# A minibinder against an AraC/XylS-type helix-turn-helix protein

A histidine marked this site, sitting on a target helix about a turn beyond a valine and a glutamate. The target was an HTH araC/xylS-type domain-containing protein from the PVC group, and the binder was a 73-residue minibinder. Every structure and every effect on binding described here was computed, not measured.

Target sequence: MTSYGINDNEKSAFAGCSPLRPDTKIRHVEIVARLVERIHQQPGFFQRRGDIAFEALMSPAHFTRVFKSVTGQTPQNHLTEAKKQHSCELLGNPNLRIKQISARCGFVNQNHFSAWFKKQTGQSPSQFRAALRRI

Starting binder: MEFKNSLEILEYVKDVIRKARESGDKKEAADGIAEALKQFFQFFHKLGINLTPEDRERRNEIFKLRREYFASQ

Backbone model:
């Protein structure tokens, strides 16, 4: 069975969550909060903002505006931050090799992970791990 | 608003949710919740790579409080 046929009332109701009326703001906050939680549960699963926007049933452009209005940052920056936090958590476990951590964070190989991590934090994964041991 | 640590943001969110449940104005209550969640997101964004296991537990508790509130509405 094909669900074809979009009417103006459905478009208006869905688009009517913008501009920022109180009911629309609350719905946007709930949606974004749910997706933020999902990103932190499985940060290696999401590769780009489009994956996240799809779950919100929004276009990428609309989702970016909504997400930023709620969190203060773009979906891509948030995903990057979540991956940084996840990799730092894993680096705190001395039993995980850097190669294993790179794979869990969704990187093709350790070299890409290490270059990315250093770009994001100013330290290589090994340097970061060594700094944690001083505590 | 500034928070010293994740415990302070957790307690703030708990208090906002308690007041929201007591409120007779559902829109005012929901706006308070929305603002509290915005403060929560901004706080955890600032932690960056300094997130501790304890901070993660408190973040997860805030996610749980949010789920419970909206499920009850």
């Amino acid at each position: 069975m094909t669900s074809y046929g979009i009417n103006d009332n459905e478009k208006s109701a869905f688009a009517g969550c913008s501009p920022l009326r109180p009911d629309t703001k609350i719905r946007h906050v709930e949606i974004v909060a749910r997706l933020v939680e999902r990103i932190h549960q499985q940060p290696g699963f999401f590769q780009r903002r489009g994956d996240i926007a799809f779950e919100a049933l929004m276009s990428p452009a609309h989702f970016t505006r909504v997400f930023k209005s709620v969190t203060g940052q773009t979906p891509q920056n948030h995903l990057t931050e979540a991956k940084k936090q996840h990799s730092c958590e894993l680096l705190g476990n001395p039993n995980l090799r850097i190669k294993q951590i790179s794979a869990r964070c969704g990187f093709v190989n350790q070299n890409h992970f290490s270059a990315w991590f250093k770009k994001q934090t100013g330290q290589s994964p090994s340097q970061f791990r060594a700094a944690l041991r001083r505590i | 608003m500034e928070f010293k640590n994740s415990l302070e943001i957790l307690e703030y969110v708990k208090d906002v949710i308690r007041k929201a449940r007591e409120s007779g104005d559902k829109k005012e209550a929901a706006d308070g919740i929305a603002e509290a969640l915005k403060q929560f997101f901004q706080f955890f964004h600032k932690l960056g790579i300094n997130l501790t296991p304890e901070d993660r537990e408190r973040r997860n508790e805030i996610f749980k409080l949010r789920r419970e509130y909206f499920a009850s509405q």

That histidine, target H40, lay against R59 and F63 of binder helix 3. Binder helix 2 ran from target I26 past V36, V70 and T71 to Q73, and the loop between the two helices reached target K84, Q85, C88 and F128. Each round made one or two replacements in the best design so far, called the reference, which at first was the starting binder.

## The middle of helix 2 and the salt bridge from helix 3

The first round made Q42M in binder helix 2, where the glutamine only grazed target T71. The replacement was predicted to make the binder bind worse, and it was dropped. The variant could not be placed reliably on the target, and so faint an original contact did not explain the loss.

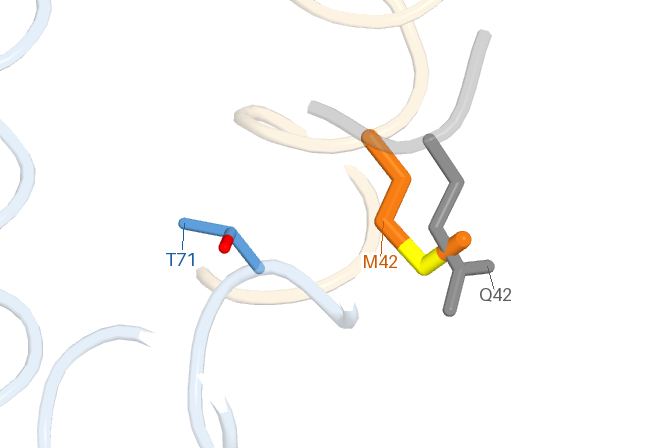
Binder Q42M beside target T71, with the old side chain in gray, the new one in orange and the target in blue. Each close-up shows one of several predicted models, with close polar atoms joined by dashes; the text counts only contacts that most of the models share.

Next came F41E/H45S, both in helix 2. Binder F41 had rested on target V36, V70 and T71, while binder H45 lay against target Q73 and hydrogen-bonded to it. The pair gave a poorer predicted binder than the reference, with no dependable binding geometry. Burying a carboxylate among valines could have been costly, as could losing the histidine's hydrogen bond, but the two effects could not be separated.

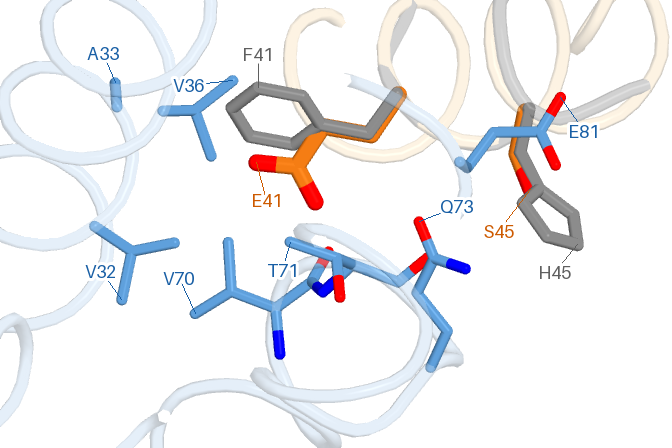
Binder F41E/H45S laid onto the earlier design's pose, near target V36, V70, T71 and Q73.

On binder helix 3, R67N replaced an arginine that formed a salt bridge with target E37. Applied to the reference, it disfavored binding in the prediction and left the binder's position uncertain. Asparagine is short and neutral, so it probably could not stand in for that charge pair.

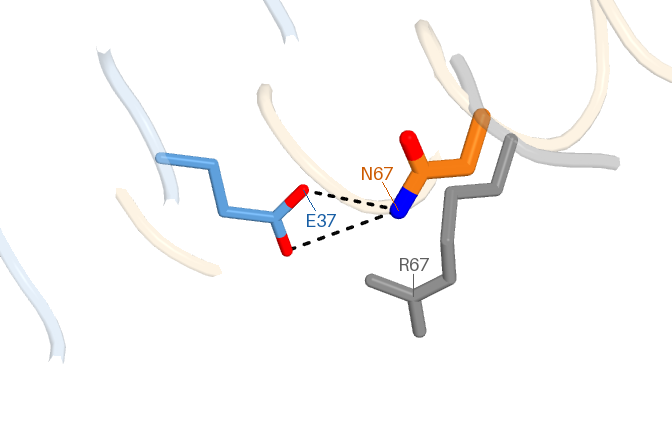
Binder R67N opposite target E37.

A34K/F41K put two lysines on binder helix 2, one where alanine had brushed target K25 and V29, the other where phenylalanine had covered target V36, V70 and T71. Against the reference, computed binding was weaker, and no well-defined complex emerged. Charge on a largely nonpolar patch and repulsion from target K25 were both plausible causes, though neither was isolated.

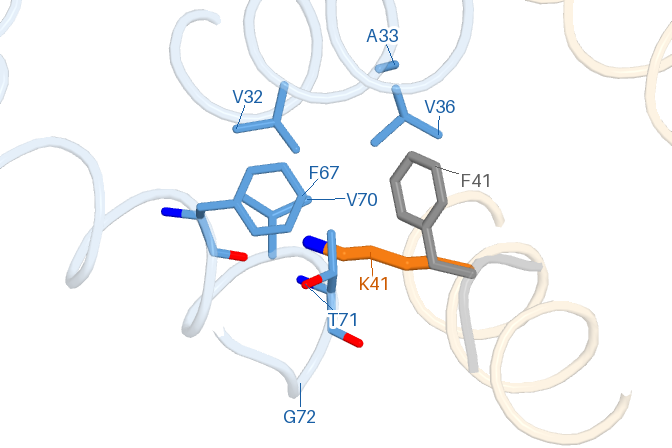
Binder F41K laid onto the earlier design's pose, among target V32, A33, V36, V70 and T71.

Q42L returned to the binder glutamine at the edge of target T71. It was predicted to reduce affinity, again without a trustworthy placement. Since leucine and methionine fared alike, the position may have preferred a polar amide to a greasy side chain.

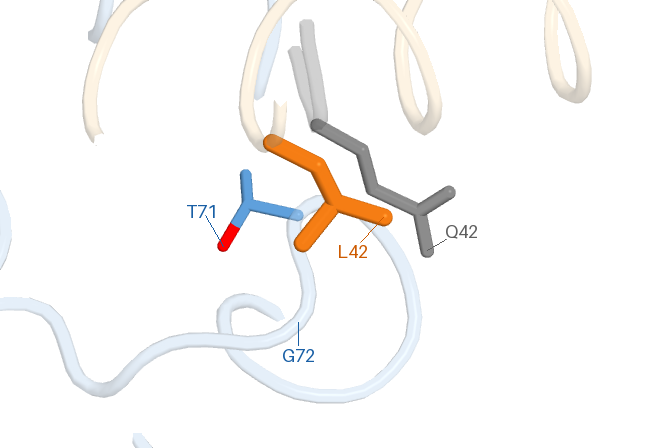
Binder Q42L laid onto the earlier design's pose, next to target T71 and G72.

The binder was then altered by R67D, reversing the charge that paired with target E37. Its modelled grip loosened, and the starting binder remained the reference. No clear bound arrangement was found. Aspartate might have repelled the glutamate, but the missing salt bridge was the simpler explanation, as it covered asparagine too.

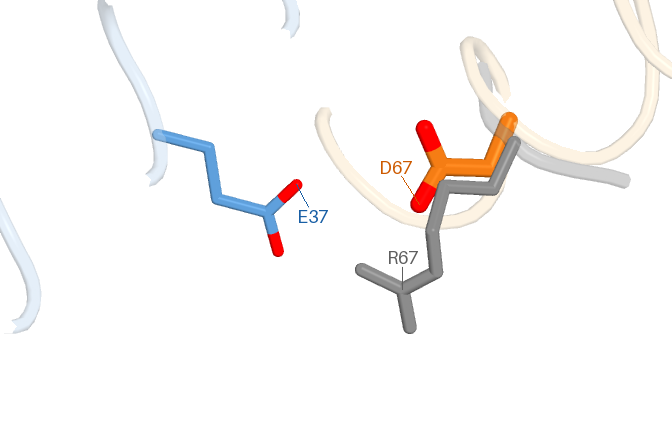
Binder R67D opposite target E37.

## Helix 2 along the target's valines

F41I exchanged the binder's aromatic ring over target V36, V70 and T71 for a smaller, branched side chain. It made the binder bind far better in the prediction and became the reference. The isoleucine kept target V36 and T71, gave up V70 and reached H78. Together with the earlier charged variants, each of which carried a second replacement, this suggested a patch suited to a compact hydrophobic residue. The ring may have been too bulky to let the helix settle.

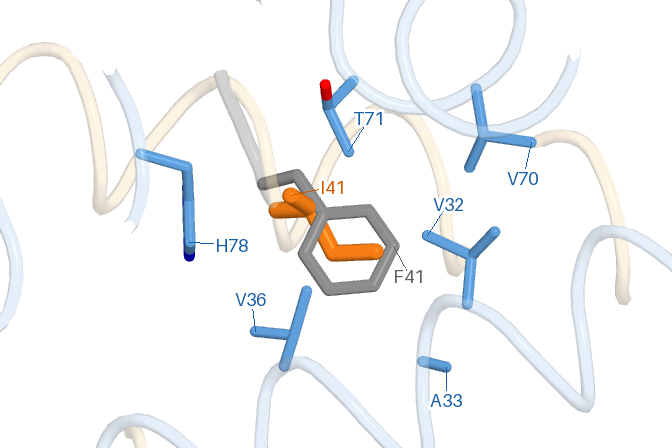
Binder F41I among target V36, V70, T71 and H78.

On that background, K38R replaced a lysine of binder helix 2 that scarcely reached target V70. The computation indicated a better binder than the reference, so the arginine was carried forward with I41. It lay along target V70 and T71 and hydrogen-bonded to the backbone of V70. The charge was unchanged, so the gain probably came from the guanidinium group, which offers a flat packing surface and more ways to meet a backbone carbonyl.

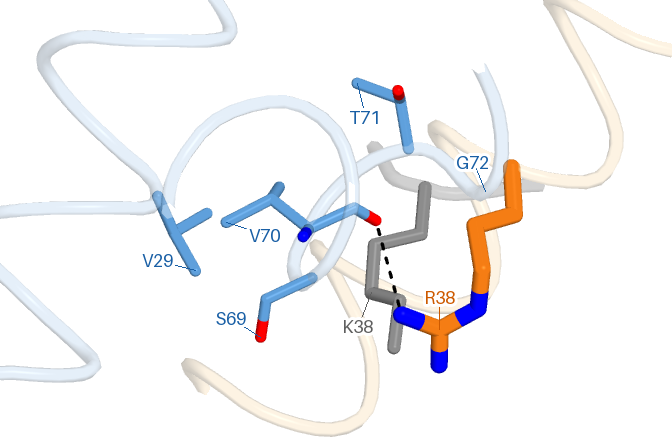
Binder K38R beside target S69, V70 and T71.

L37W enlarged the neighboring binder leucine, which nestled against target A33, V36 and T71. Applied to the reference, it was predicted to disfavor binding strongly and was discarded. The tryptophan left those partners for target V29, binder I33 moved from target V29 to I26, and binder R38 lost its backbone hydrogen bond. Renewed contact between binder H45 and target Q73 did not compensate. The indole seemed too large for the leucine's seat, disturbing the helix around it.

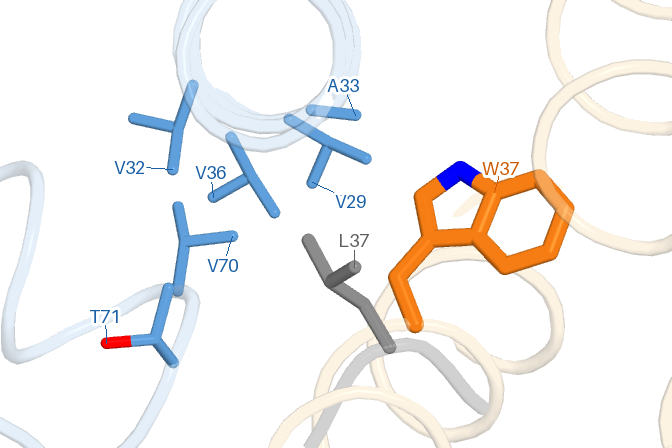
Binder L37W with target V29, A33, V36 and T71.

A34Y put a phenol on binder helix 2 where alanine had lightly touched target K25, V29 and V70. Relative to the reference, predicted binding was far weaker. The variant had no reliable placement, so a rigid ring crowding the gap between the helices was only a guess at the cause.

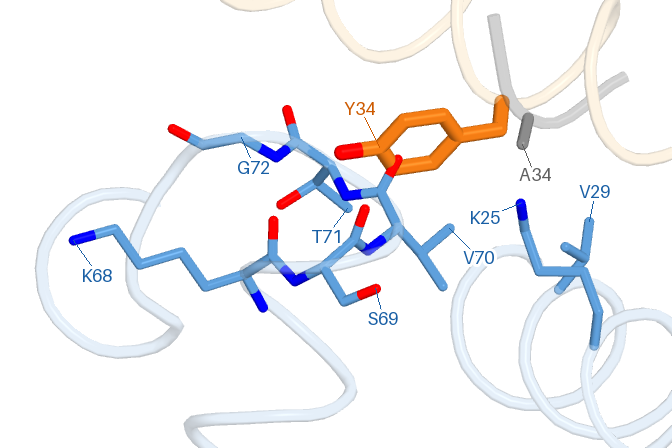
Binder A34Y laid onto the earlier design's pose, near target K25, V29 and V70.

## The surface around target H40 and the two ends of the interface

F63L changed the phenylalanine of binder helix 3 that spanned target V36, E37 and H40. It was computed to be affinity-reducing and was not kept. Leucine held target E37 and H40, but both it and binder I41 lost target V36. Binder F40 picked up target H40 and binder F70 picked up target A33, without making good the loss. The ring's reach to V36 appeared to matter.

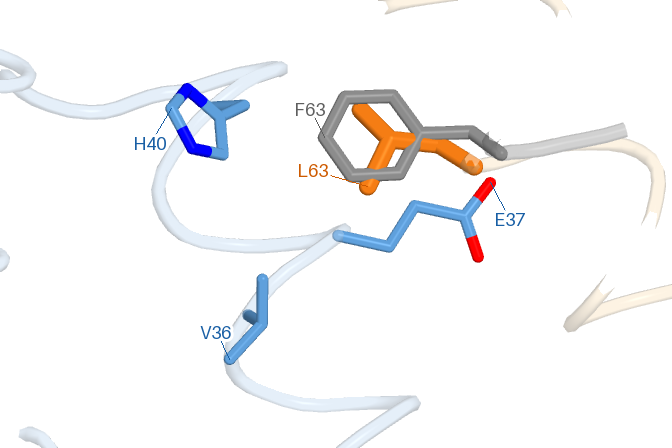
Binder F63L facing target V36, E37 and H40.

The binder was next altered by A34M, at the alanine that skimmed target K25, V29 and V70. Its predicted grip stayed about as it was, and the reference kept alanine. Methionine made fuller contact with those same residues, to no evident benefit. A flexible chain could apparently fit where tyrosine could not, perhaps paying for its packing in lost freedom of movement.

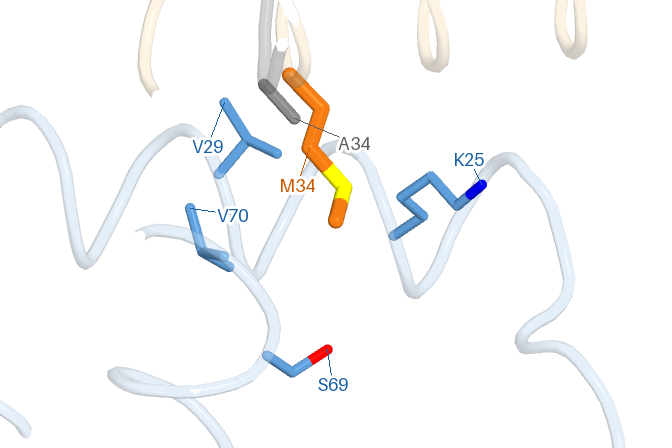
Binder A34M with target K25, V29 and V70.

In the binder's loop, I49D replaced an isoleucine lying on target K84, C88 and F128. It was expected to make the binder bind worse, and the reference stood. Aspartate stayed against target C88 and F128 but lost K84, despite their opposite charges, and binder L51 came away from target Q85. The spot probably called for nonpolar packing, with the target lysine contributing its hydrocarbon stem.

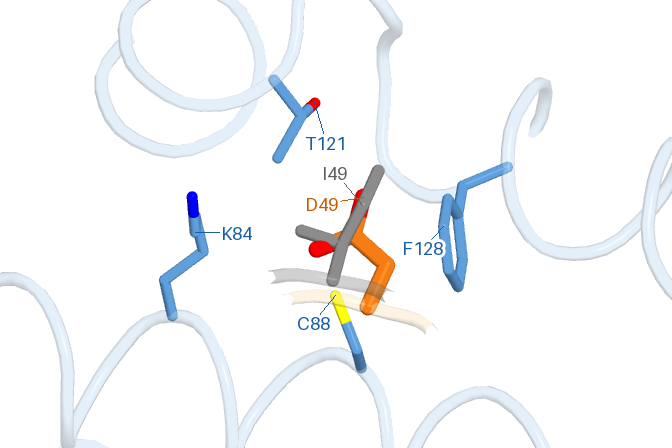
Binder I49D among target K84, C88, T121 and F128.

F63K put a positive charge in place of the binder ring over target V36, E37 and H40. The prediction was a far poorer binder than the reference. Lysine touched only target E37, without forming a salt bridge, and binder L51 again lost target Q85. Leucine had surrendered V36, whereas lysine surrendered H40 as well, which plausibly accounted for the larger penalty.

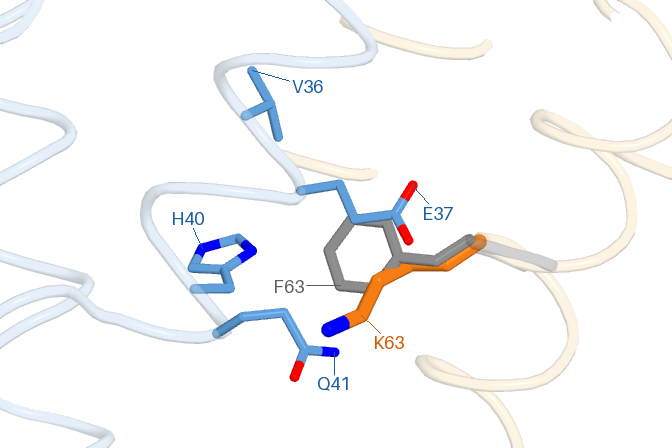
Binder F63K facing target V36, E37 and H40.

A30N/R66F involved both binder helices. On helix 2, A30 had sat against target K25 and I26, while on helix 3, R66 had leaned on target A33 and formed a salt bridge with target E37. Applied to the reference, the pair favored binding in the prediction, and both were carried forward. The asparagine kept target I26, and the phenylalanine found no lasting partner on the target. Binder I33 shifted from target V29 to I26, binder L37 gained target V29, and binder H45 settled against target Q73, while binder R67 lost its packing against target E37. A small reseating of the binder may have helped, but the contacts gave no clear explanation, and neither replacement could be credited alone.

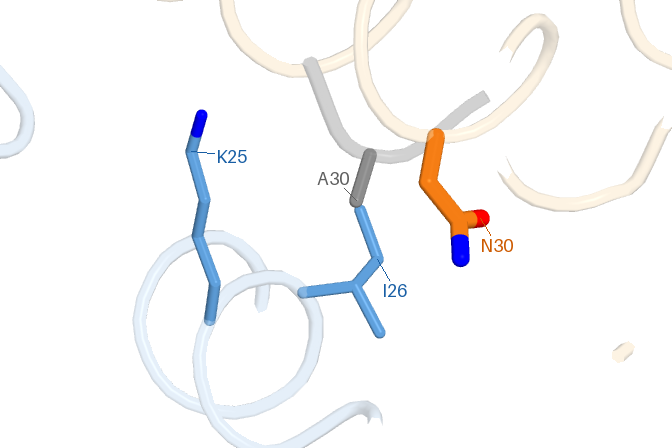
Binder A30N beside target K25 and I26.

F63Y added a hydroxyl to the binder ring that still covered target V36, E37 and H40. Against the new reference, computed binding was roughly equivalent, so phenylalanine stayed. Tyrosine kept the same partners. The hydrogen bond to target H40 passed from binder R59 to binder N60, binder F70 gained target A33, and binder L37 lost target V29. Set beside leucine and lysine, this suggested that the aromatic ring was the useful feature.

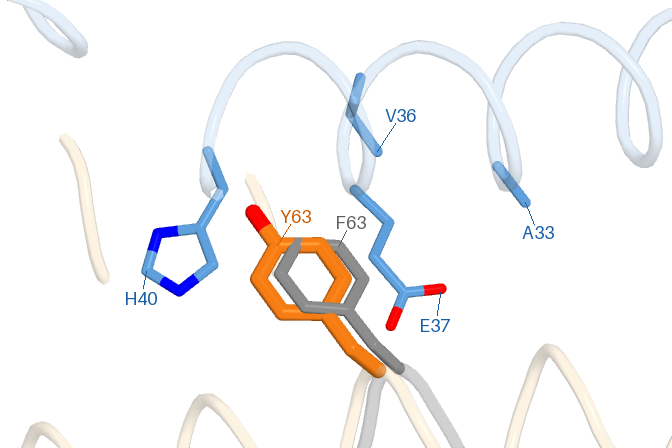
Binder F63Y with target A33, V36, E37 and H40.

## The interface as a whole

The best design carried A30N/K38R/F41I/R66F. It was predicted to bind far better than the starting binder, and its interface was modelled with confidence.

Final binder: MEFKNSLEILEYVKDVIRKARESGDKKEANDGIAEALRQFIQFFHKLGINLTPEDRERRNEIFKLFREYFASQ

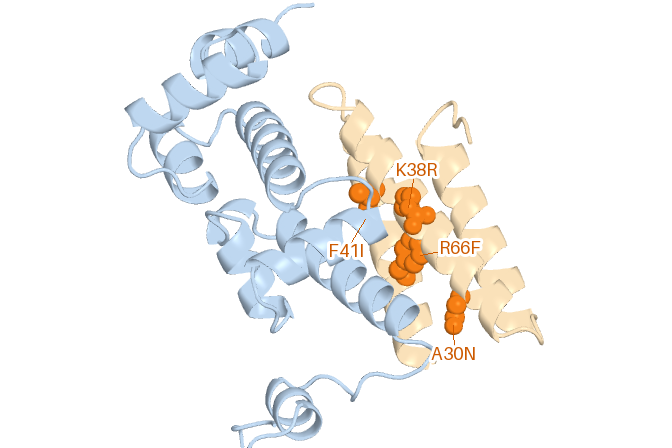
The whole final complex, with the target in pale blue, the binder in pale orange and the side chains of A30N/K38R/F41I/R66F as orange spheres.

The predictions favored a closely fitted hydrophobic center. That meant a compact isoleucine at binder position 41 against target V36 and T71, leucine rather than tryptophan at binder 37, and phenylalanine or tyrosine at binder 63 across target V36, E37 and H40. In the loop, they favored a nonpolar residue at binder 49 against target K84 and C88.

Around that center they favored polar side chains with enough reach. Binder R67 paired with target E37, and in the final model binder R38 and Q42 hydrogen-bonded to the target backbone at S69 and T71, respectively. Binder N30 and F66 were supported only as a pair. The predictions argued against charges at binder 49 and 63, and probably 41, against bulky rings at binder 34 and 37, against greasy replacements at binder 42, and against giving up the salt bridge from binder 67.